Side-chain substitutions in a minibinder against an Acinetobacter BLUF domain-containing protein

A tryptophan on an accessible strand marked the binding site on the target, a BLUF domain-containing protein from Acinetobacter. Beside that strand lay a helix with both nonpolar and charged side chains. The binder was a 66-residue miniprotein with two helices and two strands. All structures and effects described here were computed, and none was confirmed by experiment.

Target sequence: MKVRYCYFGLIDSQDNETLIEKLKFIHETISRYSHKYQICGVFYYANQSFFHCLEGKKETVHKLLSYLHASGKLIDIKVYQNISIESLHYQTWSMKYVHKESDIIKFFNKIGHQLFCPLLLNDKNIDKLVNIIFSEISNESINKLAKGYKNRGKSFY

Starting binder sequence: DEEEIDEEIREVFLEYQIDEDLLELFFSAREFIRELNEEGDEDVPPWKITLVINDDYLEFRFERIQ

In the starting model, the binder's second strand paired with the target strand running from W93 to Y97. Its second helix lay along target residues I20 to H35, and its first strand met the target's tail at K154 and F156. Each variant was made from and compared with the working design, the best one up to that point.

Under the variant combining L25→N and Y57→Q, interaction with the target was predicted to be strongly disfavoured. Binder L25, on the second helix, had rested against target L23 and K24, while Y57, on the second strand, had lain against target K96. The variant could not be placed reliably on the target. Both substitutions removed nonpolar surface, a plausible cause, but their effects could not be separated.

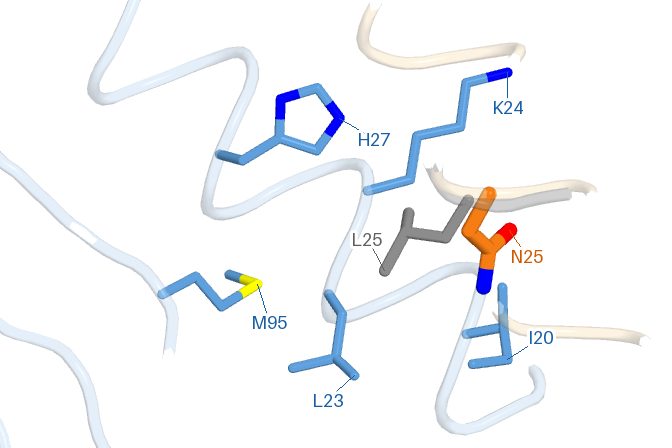
Binder L25→N is shown near target I20, L23, K24 and H27, with the variant laid onto the earlier design's pose, the old side chain in gray, the new one in orange and target residues in blue. These views use one predicted model apiece and draw its polar contacts as dashes; the text goes by what most predictions agree on, which may be fewer bonds.

On a quick computational pass, D56→E with L58→F seemed to hurt binding. In the loop between the binder's strands, E56 kept the backbone hydrogen bond to target H99 and reached S102, but it still held a negative charge near target D103. On the second strand, F58 met target Y97 much as leucine had. The binder shifted, and its R64 replaced its L36 against target H35. The longer and bulkier side chains may have displaced the binder without relieving the charge repulsion.

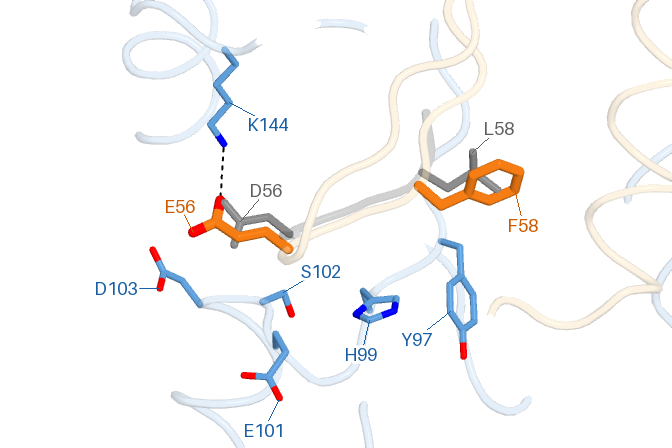
Binder D56→E and L58→F are shown with target Y97, H99, S102 and D103.

Where V12→K and L51→I were made, predicted affinity fell sharply. Binder V12, on the first helix, had touched target K154, whereas the new lysine found no stable partner. On the first strand, position 51 left target F156 and formed its backbone hydrogen bond with K154 instead, suggesting that the pairing had slipped. Binder T50 gained contacts with the target's tail, but E39 lost its salt bridge to target R32, and E59 came near the like-charged target E140. Either repulsion between the lysines or the branched shape of isoleucine could have started the rearrangement.

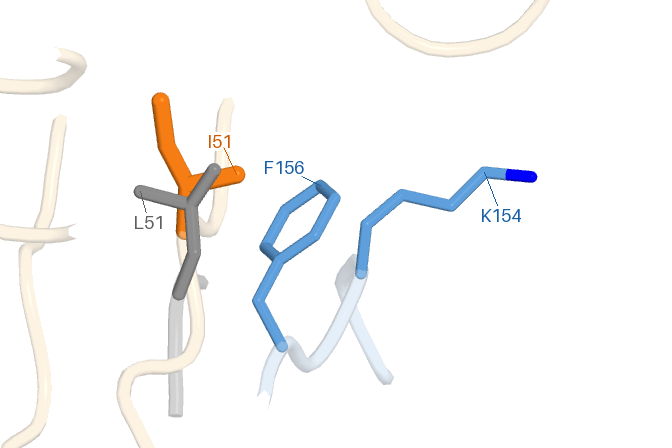
Binder L51→I is shown with target K154 and F156.

When F60→L was introduced into the working design, modelled binding was greatly weakened. Binder F60 sat in the middle of the second strand, its backbone hydrogen-bonded to that of target M95, and the variant had no dependable placement. Leucine can make the same backbone bond, so that contact did not explain the loss. The aromatic ring may have filled space that leucine could not.

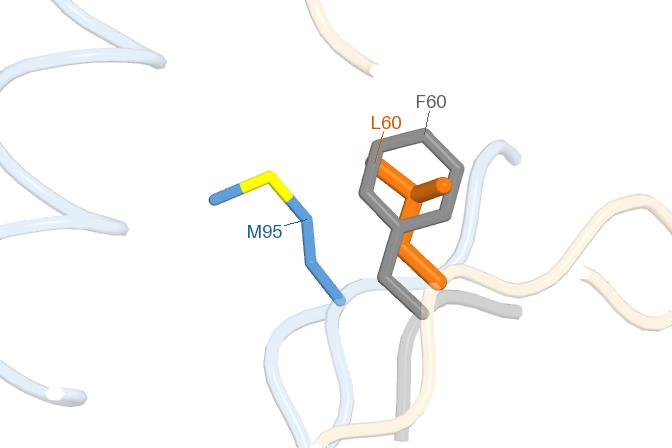
Binder F60→L is shown with target M95.

In the computational screen, R61→T with I65→W was predicted to weaken binding severely. Binder R61, on the second strand, had leaned on target T92, and I65, in the terminal loop, had only grazed target Y157. No reliable complex emerged afterwards. Shortening the arginine, adding a bulky indole, or both could have been responsible.

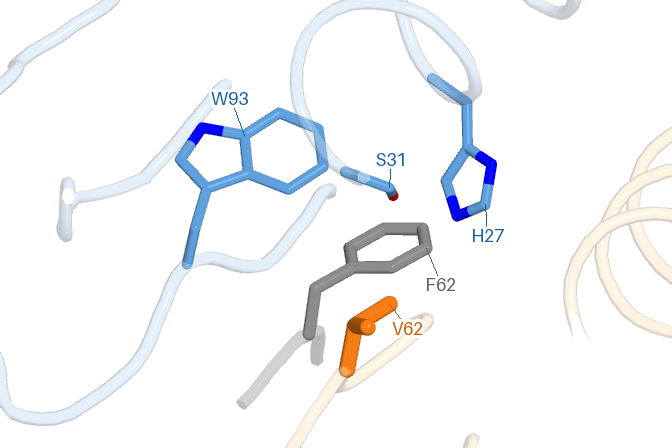
Binder F62→V is shown with target H27, S31 and W93.

Under the variant combining L36→Y and F62→V, interaction was expected to be heavily disfavoured. On the second helix, binder L36 had fitted against target S31, R32 and H35, whereas tyrosine engaged only H35. On the second strand, V62 kept the backbone bond to target W93 but lost the ring's contacts with target H27 and W93. The salt bridge from binder E39 to target R32 also disappeared. Valine was probably too short to span this aromatic patch, although the tyrosine may have shared the blame.

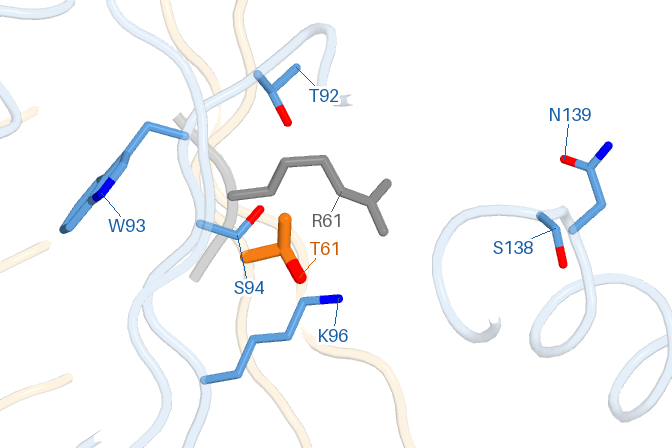
Binder R61→T is shown with target T92, W93, S94 and K96.

A quick computed assessment of F32→E suggested that it hurt binding badly. Binder F32, on the second helix, had covered target E28 and S31, and the glutamate variant found no well-defined position. The substitution would have exchanged a nonpolar surface for a negative charge beside the acidic target E28, which was the likely difficulty.

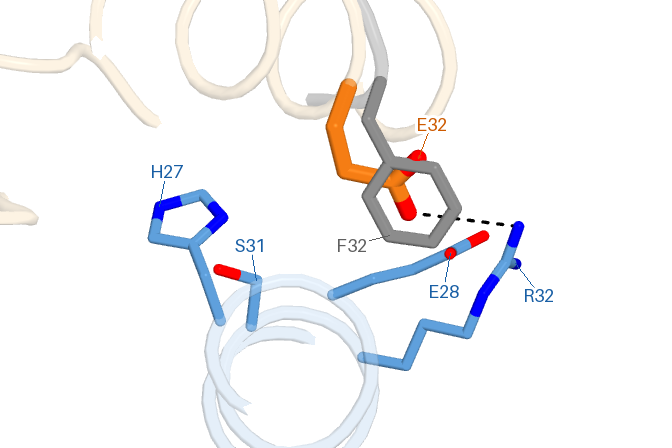
Binder F32→E is shown with target H27, E28, S31 and R32.

Where F32→M and I53→P were made together, computed affinity dropped steeply. Binder F32 had contacted target E28 and S31, and I53, on the first strand, had formed a backbone hydrogen bond with target K154. The new complex was too uncertain to interpret. Methionine remains nonpolar, whereas proline lacks an amide hydrogen and often disrupts strands, so chemistry cast more suspicion on the proline without isolating it.

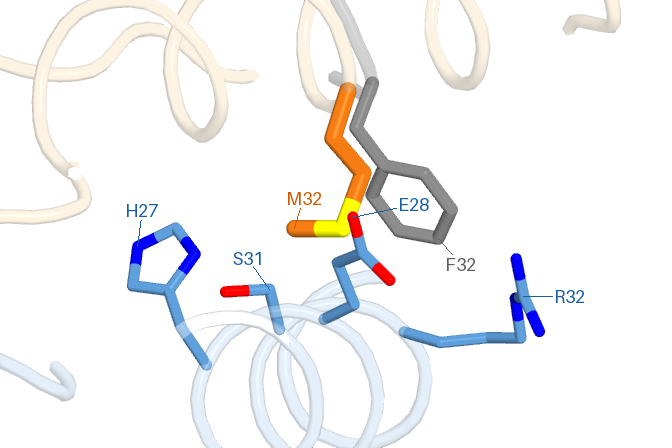
Binder F32→M is shown with target H27, E28, S31 and R32.

When F32→M and L36→R were introduced, predicted binding was much weaker. These binder positions, a turn apart on the second helix, had together covered target E28, S31, R32 and H35, and no trustworthy arrangement replaced those contacts. Arginine would have brought positive charge close to target R32, a possible source of repulsion, but this pair alone could not assign the loss.

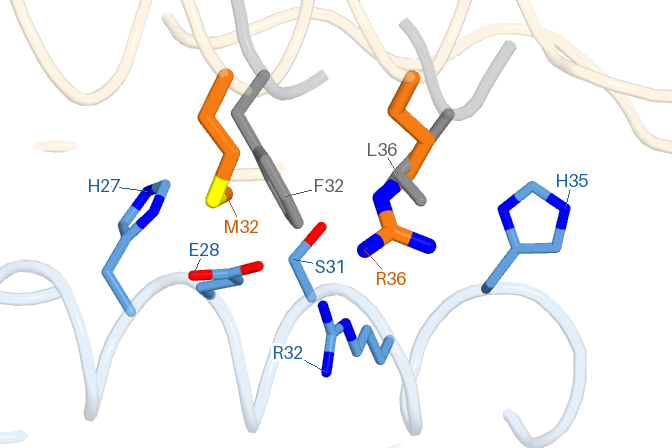
Binder F32→M and L36→R are shown with target E28, S31, R32 and H35.

The screen predicted that S28→L with I53→V would weaken binding greatly. On the second helix, binder S28 had hydrogen-bonded to target K24, while leucine merely rested against it. On the first strand, V53 lost the backbone bond to target K154 and only brushed the tail. Binder F62 gained contacts with target S34 and H35, which apparently did not make up for the missing hydrogen bonds.

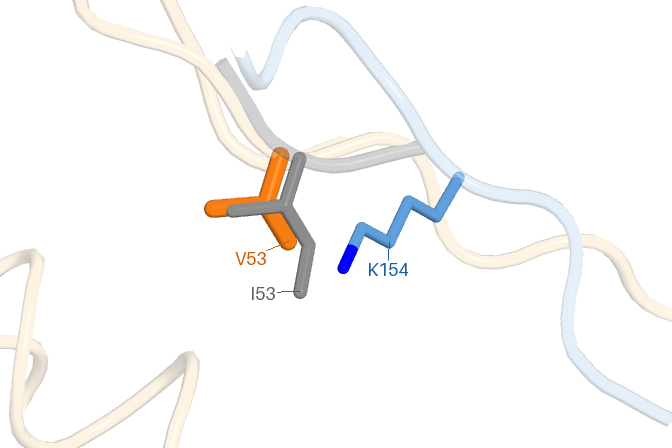
Binder I53→V is shown with target K154.

Under the K48→F variant, interaction with the target was predicted to be essentially unaffected. Both side chains, on the binder's first strand, lay against target Y157, suggesting that a ring and the hydrocarbon stem of lysine served about equally. Binder D55 lost its hydrogen bond to target H99. The substitution was not retained, and the starting sequence remained the working design.

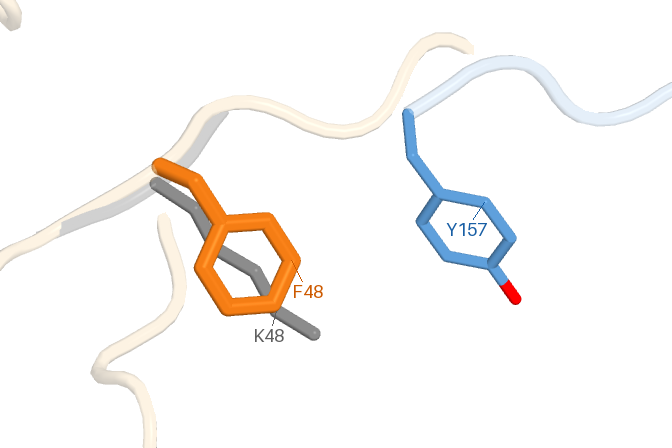
Binder K48→F is shown with target Y157.

On a quick computational pass, E8→R with D56→N seemed to help binding. On the first helix, binder E8 had scarcely reached target K154, whereas arginine lay against target F156. In the loop, N56 kept the backbone bond to target H99, touched S102 and hydrogen-bonded to the backbone of D103. Binder E15 also gained a salt bridge to target K154, and T50 met target Y157. A neutral amide plausibly relieved the repulsion from target D103, though either substitution could have supplied the gain. Both were carried forward into the working design.

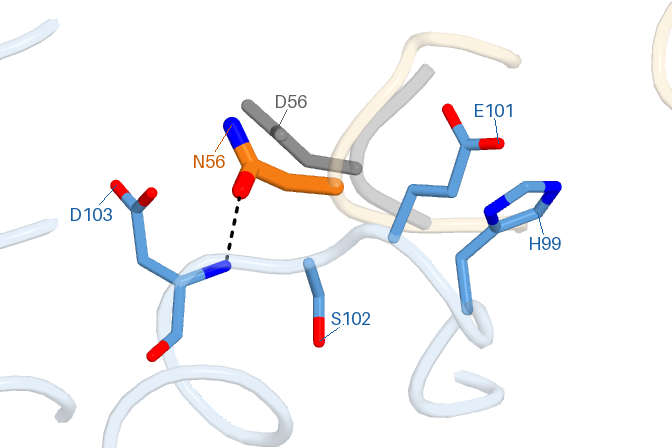
Binder D56→N is shown with target H99, E101, S102 and D103.

Where L58→A was made, expected affinity fell a long way. Alanine preserved the second strand's backbone bond to target Y97 but lost leucine's side-chain contact with it. Binder V44 also left target H35, and new contacts with target K24, K100 and S102 did not compensate. Strand pairing therefore appeared insufficient here without a side chain large enough to cover the tyrosine.

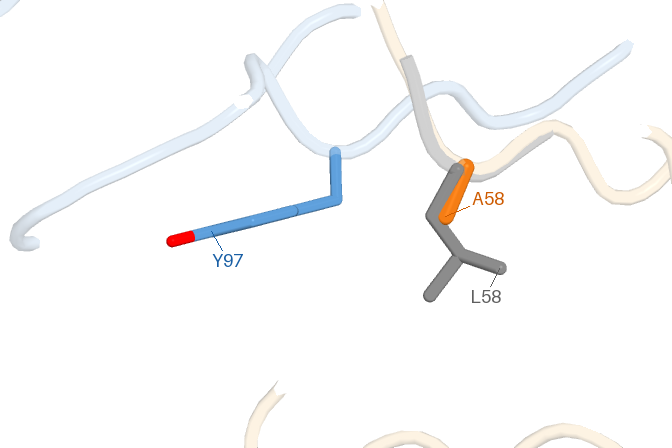
Binder L58→A is shown with target Y97.

When I18→Q and L51→Y were introduced into the working design, modelled binding was severely weakened. Binder I18, in the loop between the helices, had made only glancing contact with target H99, while L51 lay on the first strand facing target F156. The variant had no reliable binding position. Tyrosine may have crowded the target's tail, or glutamine may have unsettled the binder's own fold.

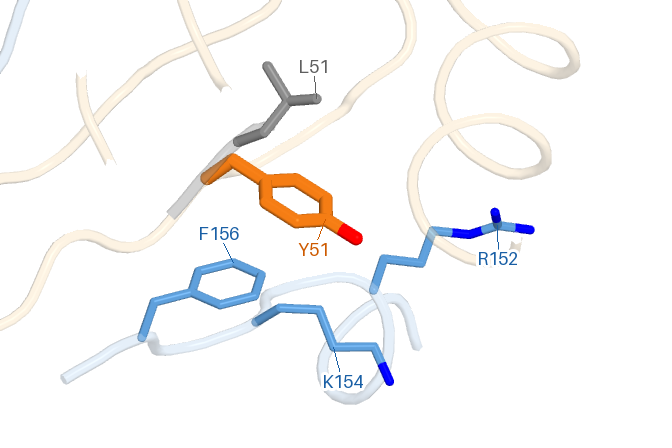
Binder L51→Y is shown with target R152, K154 and F156.

In the screen, N54→Q was predicted to weaken binding greatly. Binder N54, at the end of the first strand, had skimmed target H99, R152 and G153, and glutamine skimmed only G153. Elsewhere, binder R64 lost hydrogen bonds to the backbone of target S34 and H35, and L25 lost contact with target I20, while binder S28 and K48 gained contacts. The faint local contacts did not explain so large an effect from an added methylene group.

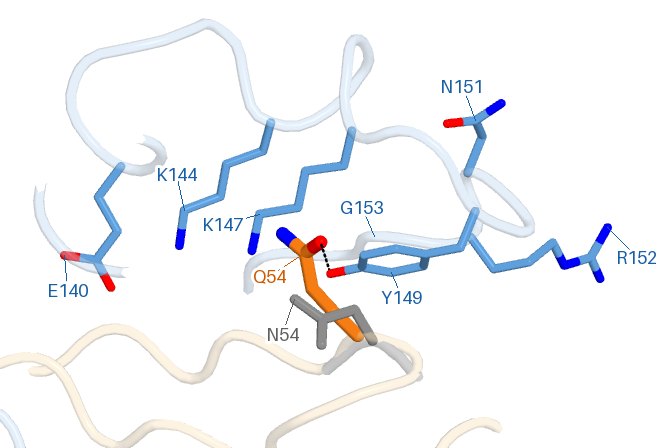
Binder N54→Q is shown with target N151, R152 and G153 among the surrounding residues.

Under the variant carrying F32→M as its only new substitution, interaction was predicted to be favoured. In the working design, binder F32 had touched target H27, E28 and R32, whereas methionine rested on E28 alone. Binder S28 switched its hydrogen bond from target K24 to E28, and the backbones of binder A29 and P45 gained bonds to target E28 and H35, respectively. Contacts of binder L22 with target Y45 and of A29 with target H27 were lost. The flexible nonpolar side chain may have let the helices settle into better hydrogen bonding, and it was carried forward. This pointed to I53→P and L36→R as the liabilities in the earlier pairs, although those variants had also lacked E8→R and D56→N.

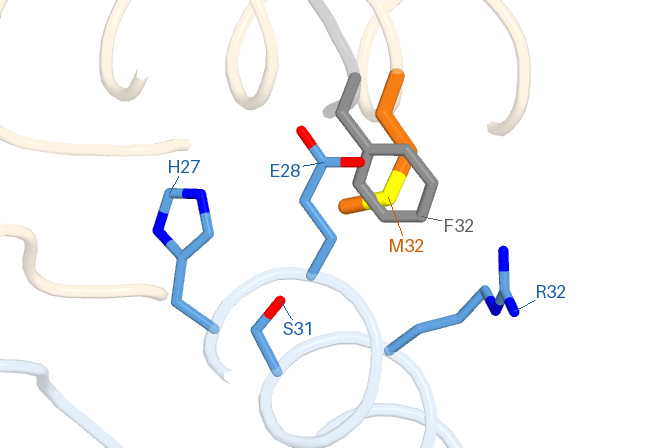
Binder F32→M is shown with target H27, E28, S31 and R32.

Where N37→F and V52→L were made, predicted affinity dropped sharply. Neither binder N37, on the second helix, nor V52, on the first strand, had held a steady contact with the target, and the variant could not be positioned with confidence. The contacts offered no explanation, though the larger side chains might have disturbed the binder's fold.

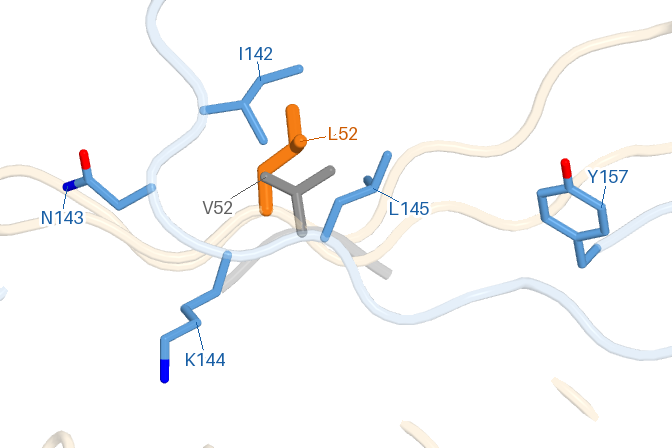
Binder V52→L is shown with target I142, N143, K144, L145 and Y157.

The best design overall carried E8→R, F32→M and D56→N. It was predicted to bind far better than the starting design, and its interface was modelled with confidence.

Final binder sequence: DEEEIDERIREVFLEYQIDEDLLELFFSAREMIRELNEEGDEDVPPWKITLVINDNYLEFRFERIQ

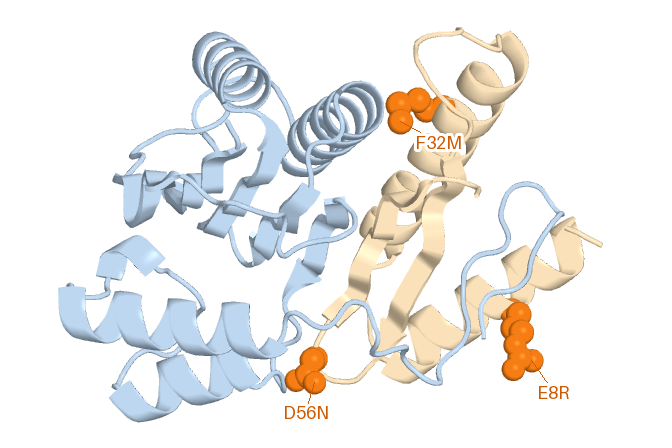
The whole final complex is shown with the target in pale blue, the binder in pale orange and the side chains that differ from the start as orange spheres.

Taken together, the predictions favoured a binder whose positions 56, 58, 60 and 62 paired through the backbone with target H99, Y97, M95 and W93. Side chains mattered along this strand as well: leucine was preferred to alanine at 58, against target Y97, and phenylalanine to leucine at 60, where the final ring met target H27 and Y97. Paired substitutions gave less direct support for phenylalanine at 62, against target W93, and for a neutral amide at 56, near target D103, together with arginine at 8. Along the target helix, the favoured binder presented leucines at 25 and 36, a small hydrogen-bonding serine at 28, and methionine at 32 against target E28. Binder position 48 accepted either lysine or phenylalanine. The predictions argued against an acid at 32, smaller side chains at 58 or 60 and a longer amide at 54, and more tentatively against arginine at 36 or changes to the first strand at 51 to 53.